Side-chain replacements in a nanobody against a DUF3299 protein

The target is a DUF3299 domain-containing protein from Rhodobacterales: MRALPLIALALLSQPAMANPWDLITGITYKETETETSWSVEKTIPEELRAQAGEFTITGFYVPVEAQAQVTQFLLVPDPADCPFCGTNGYGPTLEVQMSRPVPDMAEATEVTVTGTLNFDESPETYRAVFLTEGALVN

The starting nanobody, numbered sequentially along its chain: EVQLVESGGGLVQPGGSLTLSCAASGSTSSINAMAWYRQAPGKKRELVAGIANSGSTYYMDSVKGRFTISRDNAKNSVYLQMNSLRAEDTAVYYCAAYTVLGRGADYWGQGTLVTVSS

This is the structural model for those sequences.
């Protein structure tokens, strides 16, 4: 009477392949503003928090520095995404801080980066997640 | 601290042109992007155009081909050339500056009114 645990194997293989950008776009923001202060409360999906530490993601390059060697840039999930868009809000972008400078790339180049996923709980910024110690993956 | 001062707003006829300017002063070396937003009465504030220090630009769909954002690095200034103006472009236009583009705008000007009317 016992089908062997093929069912458990199938469950493990499919949910683990979720697109990391779906998790990032699941972050929600609630602003609070008074006469003298502004703050933003972030709700970070628990599934994304569970990926703290080593993290790999593929996205499209958005240049922000005017230099031949860059240490920081943004990734977006779609080349048409707008890193400026949203009312003071945060679009579906990921800030990447590189472990070493890299040569600048053409805008919208598809790249894969591995690094350390960090969370920004500060109420003074829309940034919620960012990658440190970034390295381009061959 | 960064201060942003807009200029160039005013009344213009449909089909006309107008140039908005925004001068940044203070700790301007910390800025890596600037943008123009607009807000019409009863509408949400929306991005019009943005430019990063890299020279990368973005435009909302309804202004592509009519508006051009540009930057003068020596003057720490950003410009919005608006051509072929329409009644729908009537709004208060705000300059915004980013310390880091991916973190949201950190500084805002007071706004300049653009009215497109016969």
């Amino acid at each position: 009477m016992r089908a062997l645990p093929l069912i458990a194997l199938a469950l493990l293989s499919q949910p683990a392949m979720a697109n990391p950008w779906d998790l990032i776009t699941g972050i929600t923001y609630k602003e609070t503003e008074t006469e003298t202060s502004w703050s933003v409360e972030k709700t970070i999906p628990e599934e994304l928090r569970a990926q703290a530490g080593e993290f790999t993601i593929t996205g499209f390059y958005v240049p922000v520095e005017a230099q031949a060697q860059v240490t920081q840039f943004l990734l977006v999930p779609d080349p048409a995404d707008c890193p400026f868009c949203g009312t003071n809000g945060y679009g579906p972008t990921l800030e990447v801080q590189m472990s070493r400078p890299v040569p600048d790339m053409a805008e919208a180049t598809e790249v894969t980066v591995t690094g350390t996923l960090n969370f920004d709980e500060s109420p003074e910024t829309y940034r919620a997640v960012f990658l440190t110690e970034g390295a381009l993956v061959n | 601290e960064v201060q942003l001062v807009e200029s160039g707003g005013g009344l213009v006829q449909p089909g006309g042109s107008l140039t908005l300017s925004c001068a940044a002063s203070g700790s301007t070396s910390s800025i890596n992007a600037m943008a123009w937003y607009r807000q019409a009465p009863g509408k949400k504030r929306e991005l019009v155009a943005g430019i990063a220090n890299s020279g990368s630009t973005y435009y909302m769909d309804s202004v592509k081909g009519r508006f051009t954002i540009s930057r003068d690095n020596a003057k720490n200034s950003v410009y919005l050339q608006m051509n072929s103006l329409r009644a729908e472009d009537t709004a208060v236009y705000y300059c915004a500056a980013y310390t880091v583009l991916g973190r949201g705008a950190d500084y805002w000007g007071q706004g300049t009114l653009v009215t497109v009317s016969s």

All structures and binding effects here are model predictions, so experiments might show something different.

How would you characterise the predicted effect of Val100Met, in the binder's CDR3?

Prediction: Binding improves. Val100 only grazes target Gln72 and Glu95, whereas methionine packs against both and reaches target Val64 and Leu74. Its longer, flexible side chain probably covers nonpolar surface that valine cannot. This design becomes the baseline.

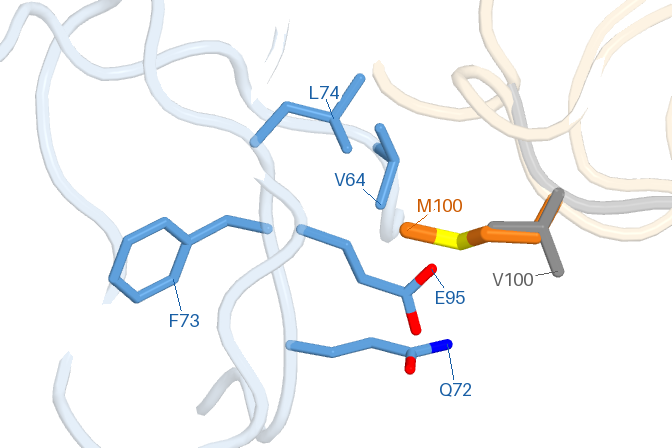
Val100Met, with the old side chain gray, the new one orange, and target Val64, Gln72, Phe73, Leu74 and Glu95 blue. In every panel, a dashed line is a polar contact in that particular model; the discussion ignores those that don't recur across predictions.

Would a design with Asn32Thr, Ser56Thr and Arg103Ser be expected to bind less well than the baseline?

Prediction: Yes, far less well. In CDR3, serine gives up Arg103's salt bridge to target Glu95 and its backbone hydrogen bonds to Thr125 and Tyr126. In CDR2, Thr56 hydrogen-bonds to the target's Pro63 backbone instead of Glu107, while CDR1 position 32 remains marginal. Binder Ala35 and Tyr37 also lose hold of target Phe84. Shortening residue 103 is a plausible cause, though it is not tested alone.

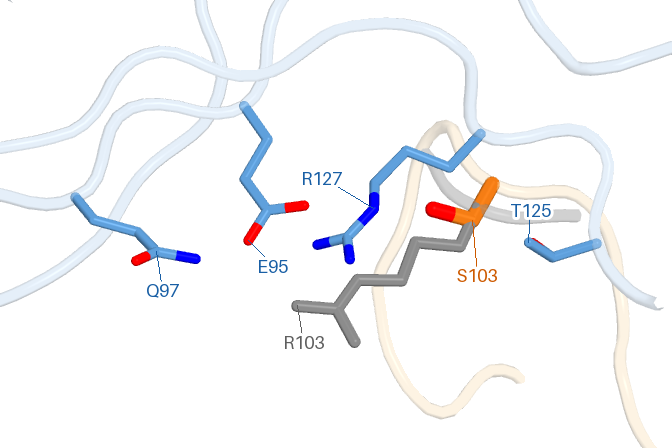
Arg103Ser with target Glu95, Gln97, Thr125 and Arg127.

Does the design with Ala52Leu, Arg103Lys and Ala105Arg lose modelled affinity?

Prediction: No, it gains affinity. In CDR2, Leu52 packs against target Val64 and Phe84, where alanine made little contact. In CDR3, Lys103 forms a salt bridge with target Asp120 in place of arginine's with Glu95, and Arg105 lies against target Trp38, giving up a backbone hydrogen bond to Asn88. Binder Asn53 gains hydrogen bonds to target Val64 and Glu65. Broader packing may help, but no single replacement can take the credit. All three join the baseline.

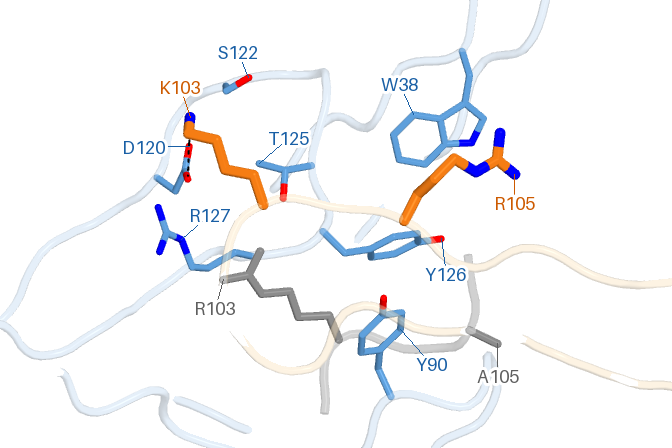
Arg103Lys and Ala105Arg, with the old binder laid onto the new pose, among target residues including Trp38, Tyr90, Asp120 and Thr125.

Is Arg105Thr likely to make the binder stickier toward the target?

Prediction: No, likely much less sticky. Arginine rests against target Trp38, but threonine finds no lasting contact, and binder Tyr98 and Met100 lose their packing on target Gly89 and Tyr90, respectively. A long cationic side chain suits an aromatic ring, and threonine is probably too short to reach it.

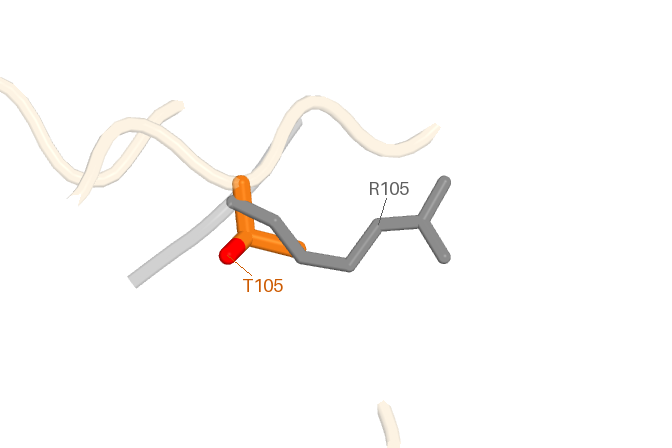
Arg105Thr, with the old binder laid onto the new pose and no target residue near enough to draw.

True or false: compared with the baseline, Tyr98Gly changes predicted binding very little.

Prediction: False; binding deteriorates. Tyr98, early in CDR3, packs against target Phe84, Gly89 and Tyr90, and glycine keeps none of these contacts. Removing the ring probably leaves a gap beside this target loop and may also loosen CDR3.

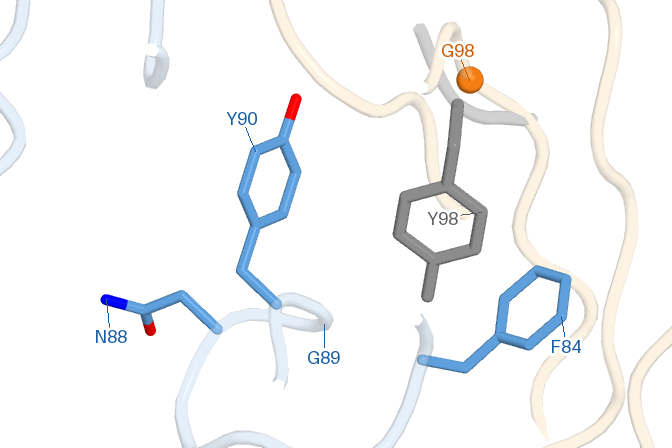
Tyr98Gly with target Phe84, Asn88, Gly89 and Tyr90.

If we introduce Leu52Val, Leu101Ile and Arg105Asp, should we expect the binder to improve?

Prediction: No, expect a steep decline. Val52 keeps target Phe84 but loses Val64. Ile101 keeps target Leu74 but shifts from Val64, Gln72, Phe73 and Glu95 toward Pro83 and Phe84. Asp105 loses target Trp38, and hydrogen bonds from binder Tyr37 and Asn53 disappear. The result fits a need for length at 105, though either of the other replacements could contribute.

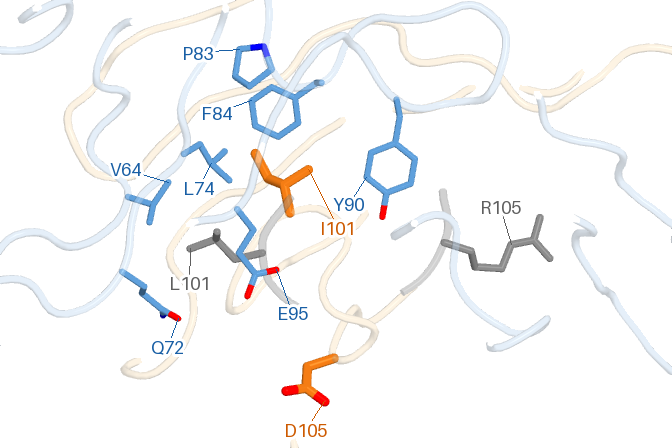
Leu101Ile and Arg105Asp with target residues including Val64, Leu74, Pro83 and Phe84.

How would you characterise the computed effect of Thr99Asn, in CDR3?

Prediction: Binding improves. The local contacts do not explain why: Thr99's backbone hydrogen-bonds to target Tyr90, which Asn99 merely brushes. Elsewhere, binder Lys103 gains a hydrogen bond to the target's Thr93 backbone, while Met100, Leu101 and Gly102 give up contacts with target Val64, Phe73 and Glu95, respectively. The benefit may lie in how the loop settles. Asn99 enters the baseline.

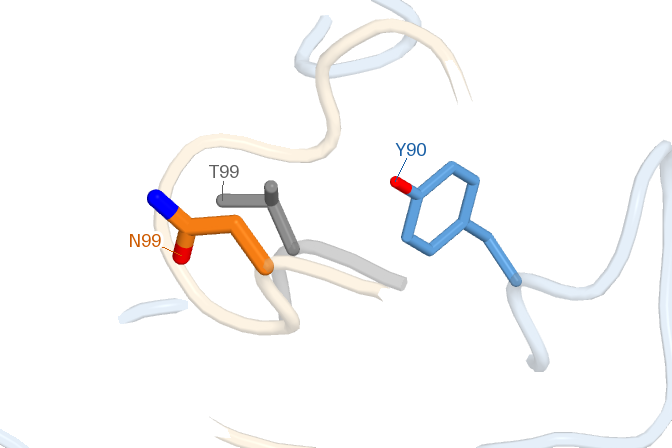
Thr99Asn with target Tyr90.

Would a design with Tyr98Leu, Gly104Glu and Asp106Tyr, all in CDR3, be expected to bind less well than the baseline?

Prediction: Yes, less well. Leu98 retains tyrosine's packing partners, Glu104 keeps the backbone hydrogen bond to target Tyr90, and Tyr106 adds contacts with target Asn88 and Tyr90. Binder Lys103 loses its bond to the target's Thr93 backbone, but otherwise the contacts offer little explanation. Touching more of the target does not guarantee a better design.

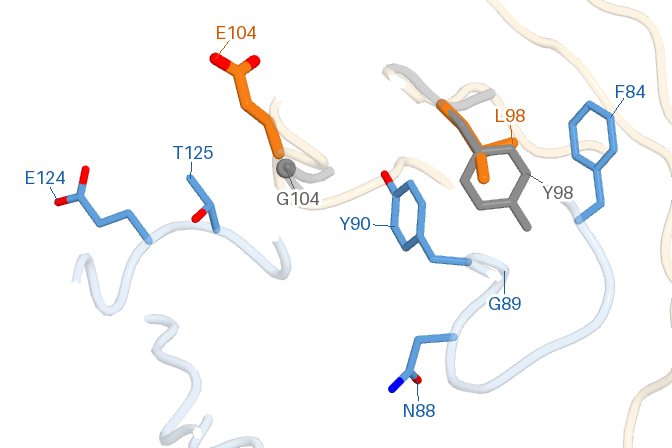
Tyr98Leu and Gly104Glu with target residues including Phe84, Tyr90, Glu124 and Thr125.

Does the Gly104Ser design lose modelled affinity?

Prediction: No, affinity is about the same. Either residue hydrogen-bonds to target Tyr90 through its backbone, which may be why a small added side chain matters little. Binder Asn99 gains a backbone bond to the same tyrosine without evident benefit. The baseline keeps glycine.

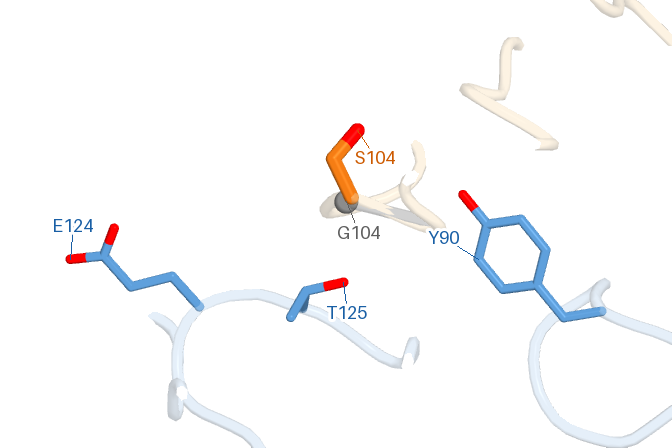
Gly104Ser with target Tyr90, Glu124 and Thr125.

Are Tyr58Asn, Tyr98Ala and Asn99Glu together likely to make the binder stickier?

Prediction: No, likely far less sticky. In CDR2, Tyr58 covers target Cys82, Pro83 and Phe84 and hydrogen-bonds to Glu107. Asparagine bonds to the target's Asp81 backbone but loses Pro83 and Glu107. Neither Ala98 nor Glu99 holds a stable contact. Stripping both aromatic rings from around target Phe84 is probably costly, though the replacements' shares cannot be separated.

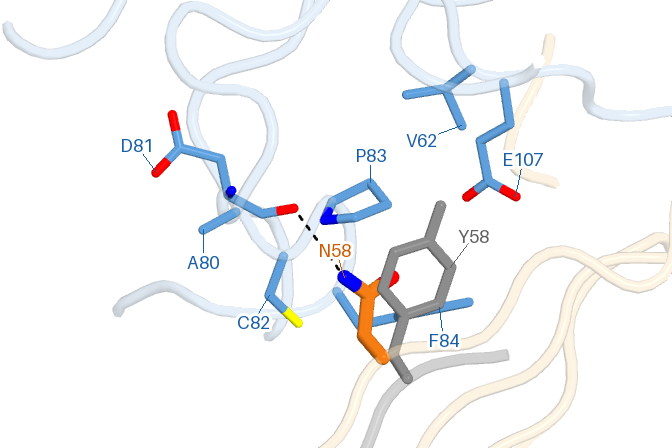
Tyr58Asn with target residues including Asp81, Cys82, Pro83, Phe84 and Glu107.

True or false: compared with the baseline, Tyr98Val changes predicted binding very little.

Prediction: False; binding deteriorates. Valine loses tyrosine's packing against target Phe84, Gly89 and Tyr90, and binder Lys103 and Gly104 lose hydrogen bonds to target Thr93 and Tyr90. Taken with glycine, this suggests that position 98 needs reach, and that being nonpolar is not enough.

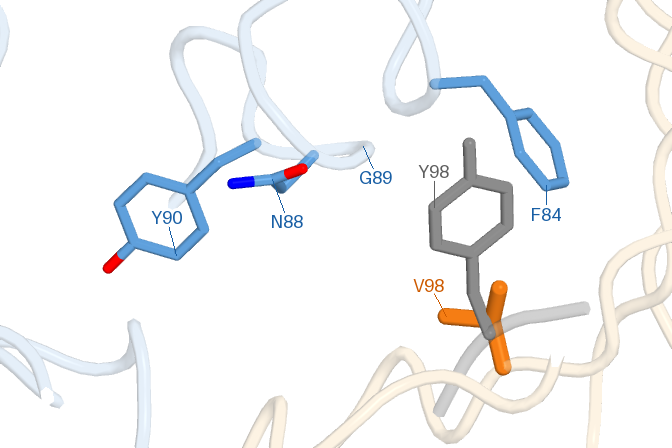
Tyr98Val with target Phe84, Asn88, Gly89 and Tyr90.

If we introduce Gly50Met in CDR2, should we expect the binder to improve?

Prediction: No, expect a decline. Methionine packs against target Phe84, which glycine scarcely meets, but binder Ala33, Ala35 and Leu52 all lose their packing on that ring. Glycine seems to leave room for the phenylalanine, and a bulky side chain probably crowds it out of its seat.

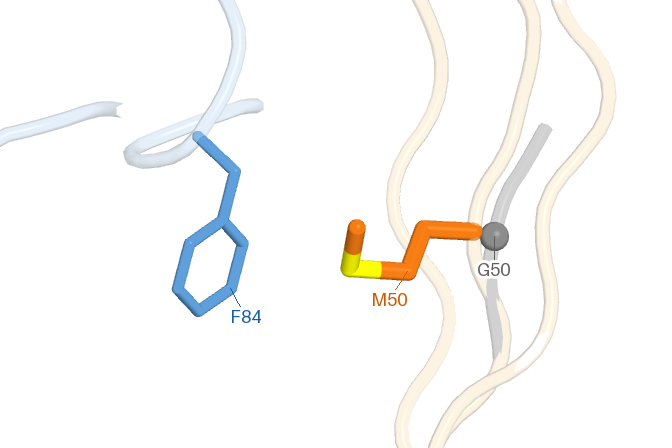
Gly50Met with target Phe84.

How would you characterise the predicted effect of Asn32Pro, Ser56Ile and Asn99Thr together?

Prediction: Binding is severely impaired. Pro32 still lies against target Val64. Ile56 packs against target Pro63 and Glu107 but lacks serine's hydroxyl for bonding to that glutamate, and binder Tyr58 loses its bond to it too. Thr99, which makes no persistent contact, undoes an earlier gain. That reversal and the loss of the carboxylate's partners may both contribute.

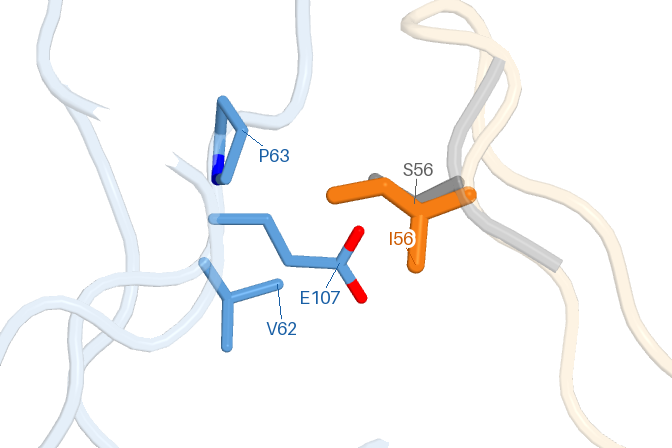
Ser56Ile with target Val62, Pro63 and Glu107.

Would the Met100His design be expected to bind less well than the baseline?

Prediction: Yes, much less well. In this baseline, Met100 nestles against target Pro83, Phe84 and Tyr90, whereas histidine only skims Glu95 and Arg127. Binder Lys103 also loses contacts with target Tyr90 and Tyr126. A rigid, polar ring appears to suit this largely nonpolar patch less than flexible methionine does.

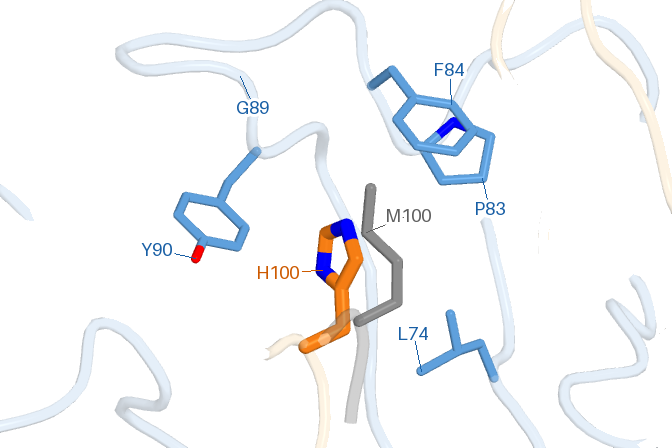
Met100His with target Leu74, Pro83, Phe84, Gly89 and Tyr90.

Does the design with Met34Phe, in CDR1, lose modelled affinity?

Prediction: No, affinity is essentially preserved. Both residues have only glancing contact with target Phe84. This position usually points into a nanobody's core, which could explain the indifference. The baseline keeps methionine.

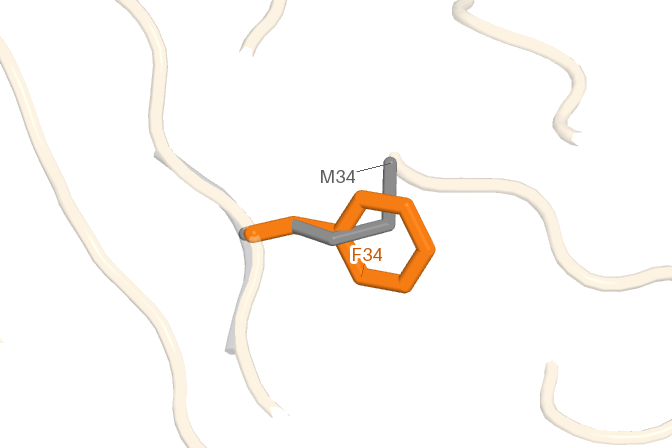
Met34Phe, with no target residue near enough to draw.

Are Ala35Lys, Ile51Leu and Ser54Leu together likely to make the binder stickier?

Prediction: No, likely much less sticky. Lys35 in CDR1 still packs against target Phe84, and position 51 in CDR2 stays peripheral. Leu54 extends serine's packing to target Ala66 but loses its hydrogen bonds to the Pro63 and Val64 backbone, while binder Asn53 loses its bonds to target Val64 and Glu65. Breaking this polar network is a plausible cause, although a charge beside Phe84 could also hurt.

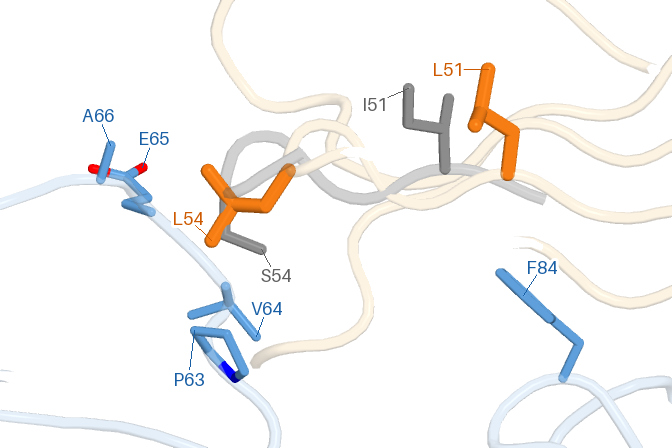
Ser54Leu and Ile51Leu with target Pro63, Val64, Glu65, Ala66 and Phe84.

The best design overall carries Ala52Leu, Thr99Asn, Val100Met, Arg103Lys and Ala105Arg. It is predicted to bind far better than the starting nanobody, and its interface is modelled with confidence.

Its sequence is: EVQLVESGGGLVQPGGSLTLSCAASGSTSSINAMAWYRQAPGKKRELVAGILNSGSTYYMDSVKGRFTISRDNAKNSVYLQMNSLRAEDTAVYYCAAYNMLGKGRDYWGQGTLVTVSS

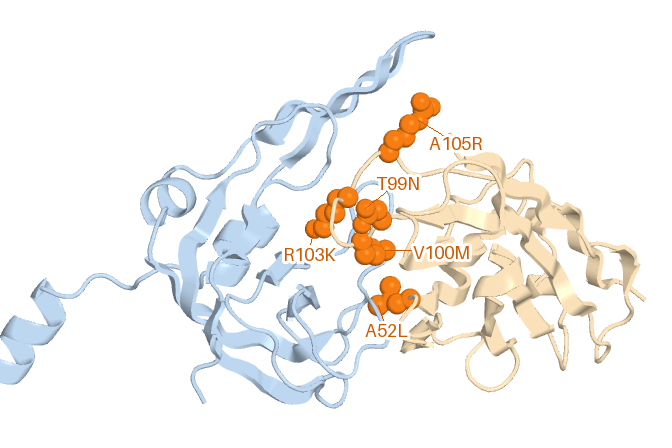
The whole final complex, with the target pale blue, the binder pale orange and side chains that differ from the start as orange spheres.

The predictions favor a roomy, mostly nonpolar pocket for target Phe84, lined by binder Ala33, Ala35, Leu47, Leu52, Tyr58, Tyr98 and Met100, with Tyr37 bonding to the phenylalanine's backbone. Single replacements support a large ring at 98, a flexible nonpolar chain at 100 and open space at 50.

Along CDR3, they favor asparagine at 99 and a long cationic residue at 105, where arginine meets target Trp38 and, in the final model, forms a salt bridge with Glu33. Binder Leu101 covers target Val64 and Leu74, while Lys103 engages target Thr93, Thr125 and Tyr126. In CDR2, small polar residues appear to suit: Asn53 and Ser54 bond to the target's Pro63 to Glu65 stretch, and Ser56 joins Tyr58 at target Glu107. The case for 101, 103 and these CDR2 residues rests only on contacts and combined replacements.

The predictions disfavor short side chains at 98 or 105, bulk at 50 and histidine at 100, and, less certainly, trading the hydrogen bonds at 54 and 56 for nonpolar packing.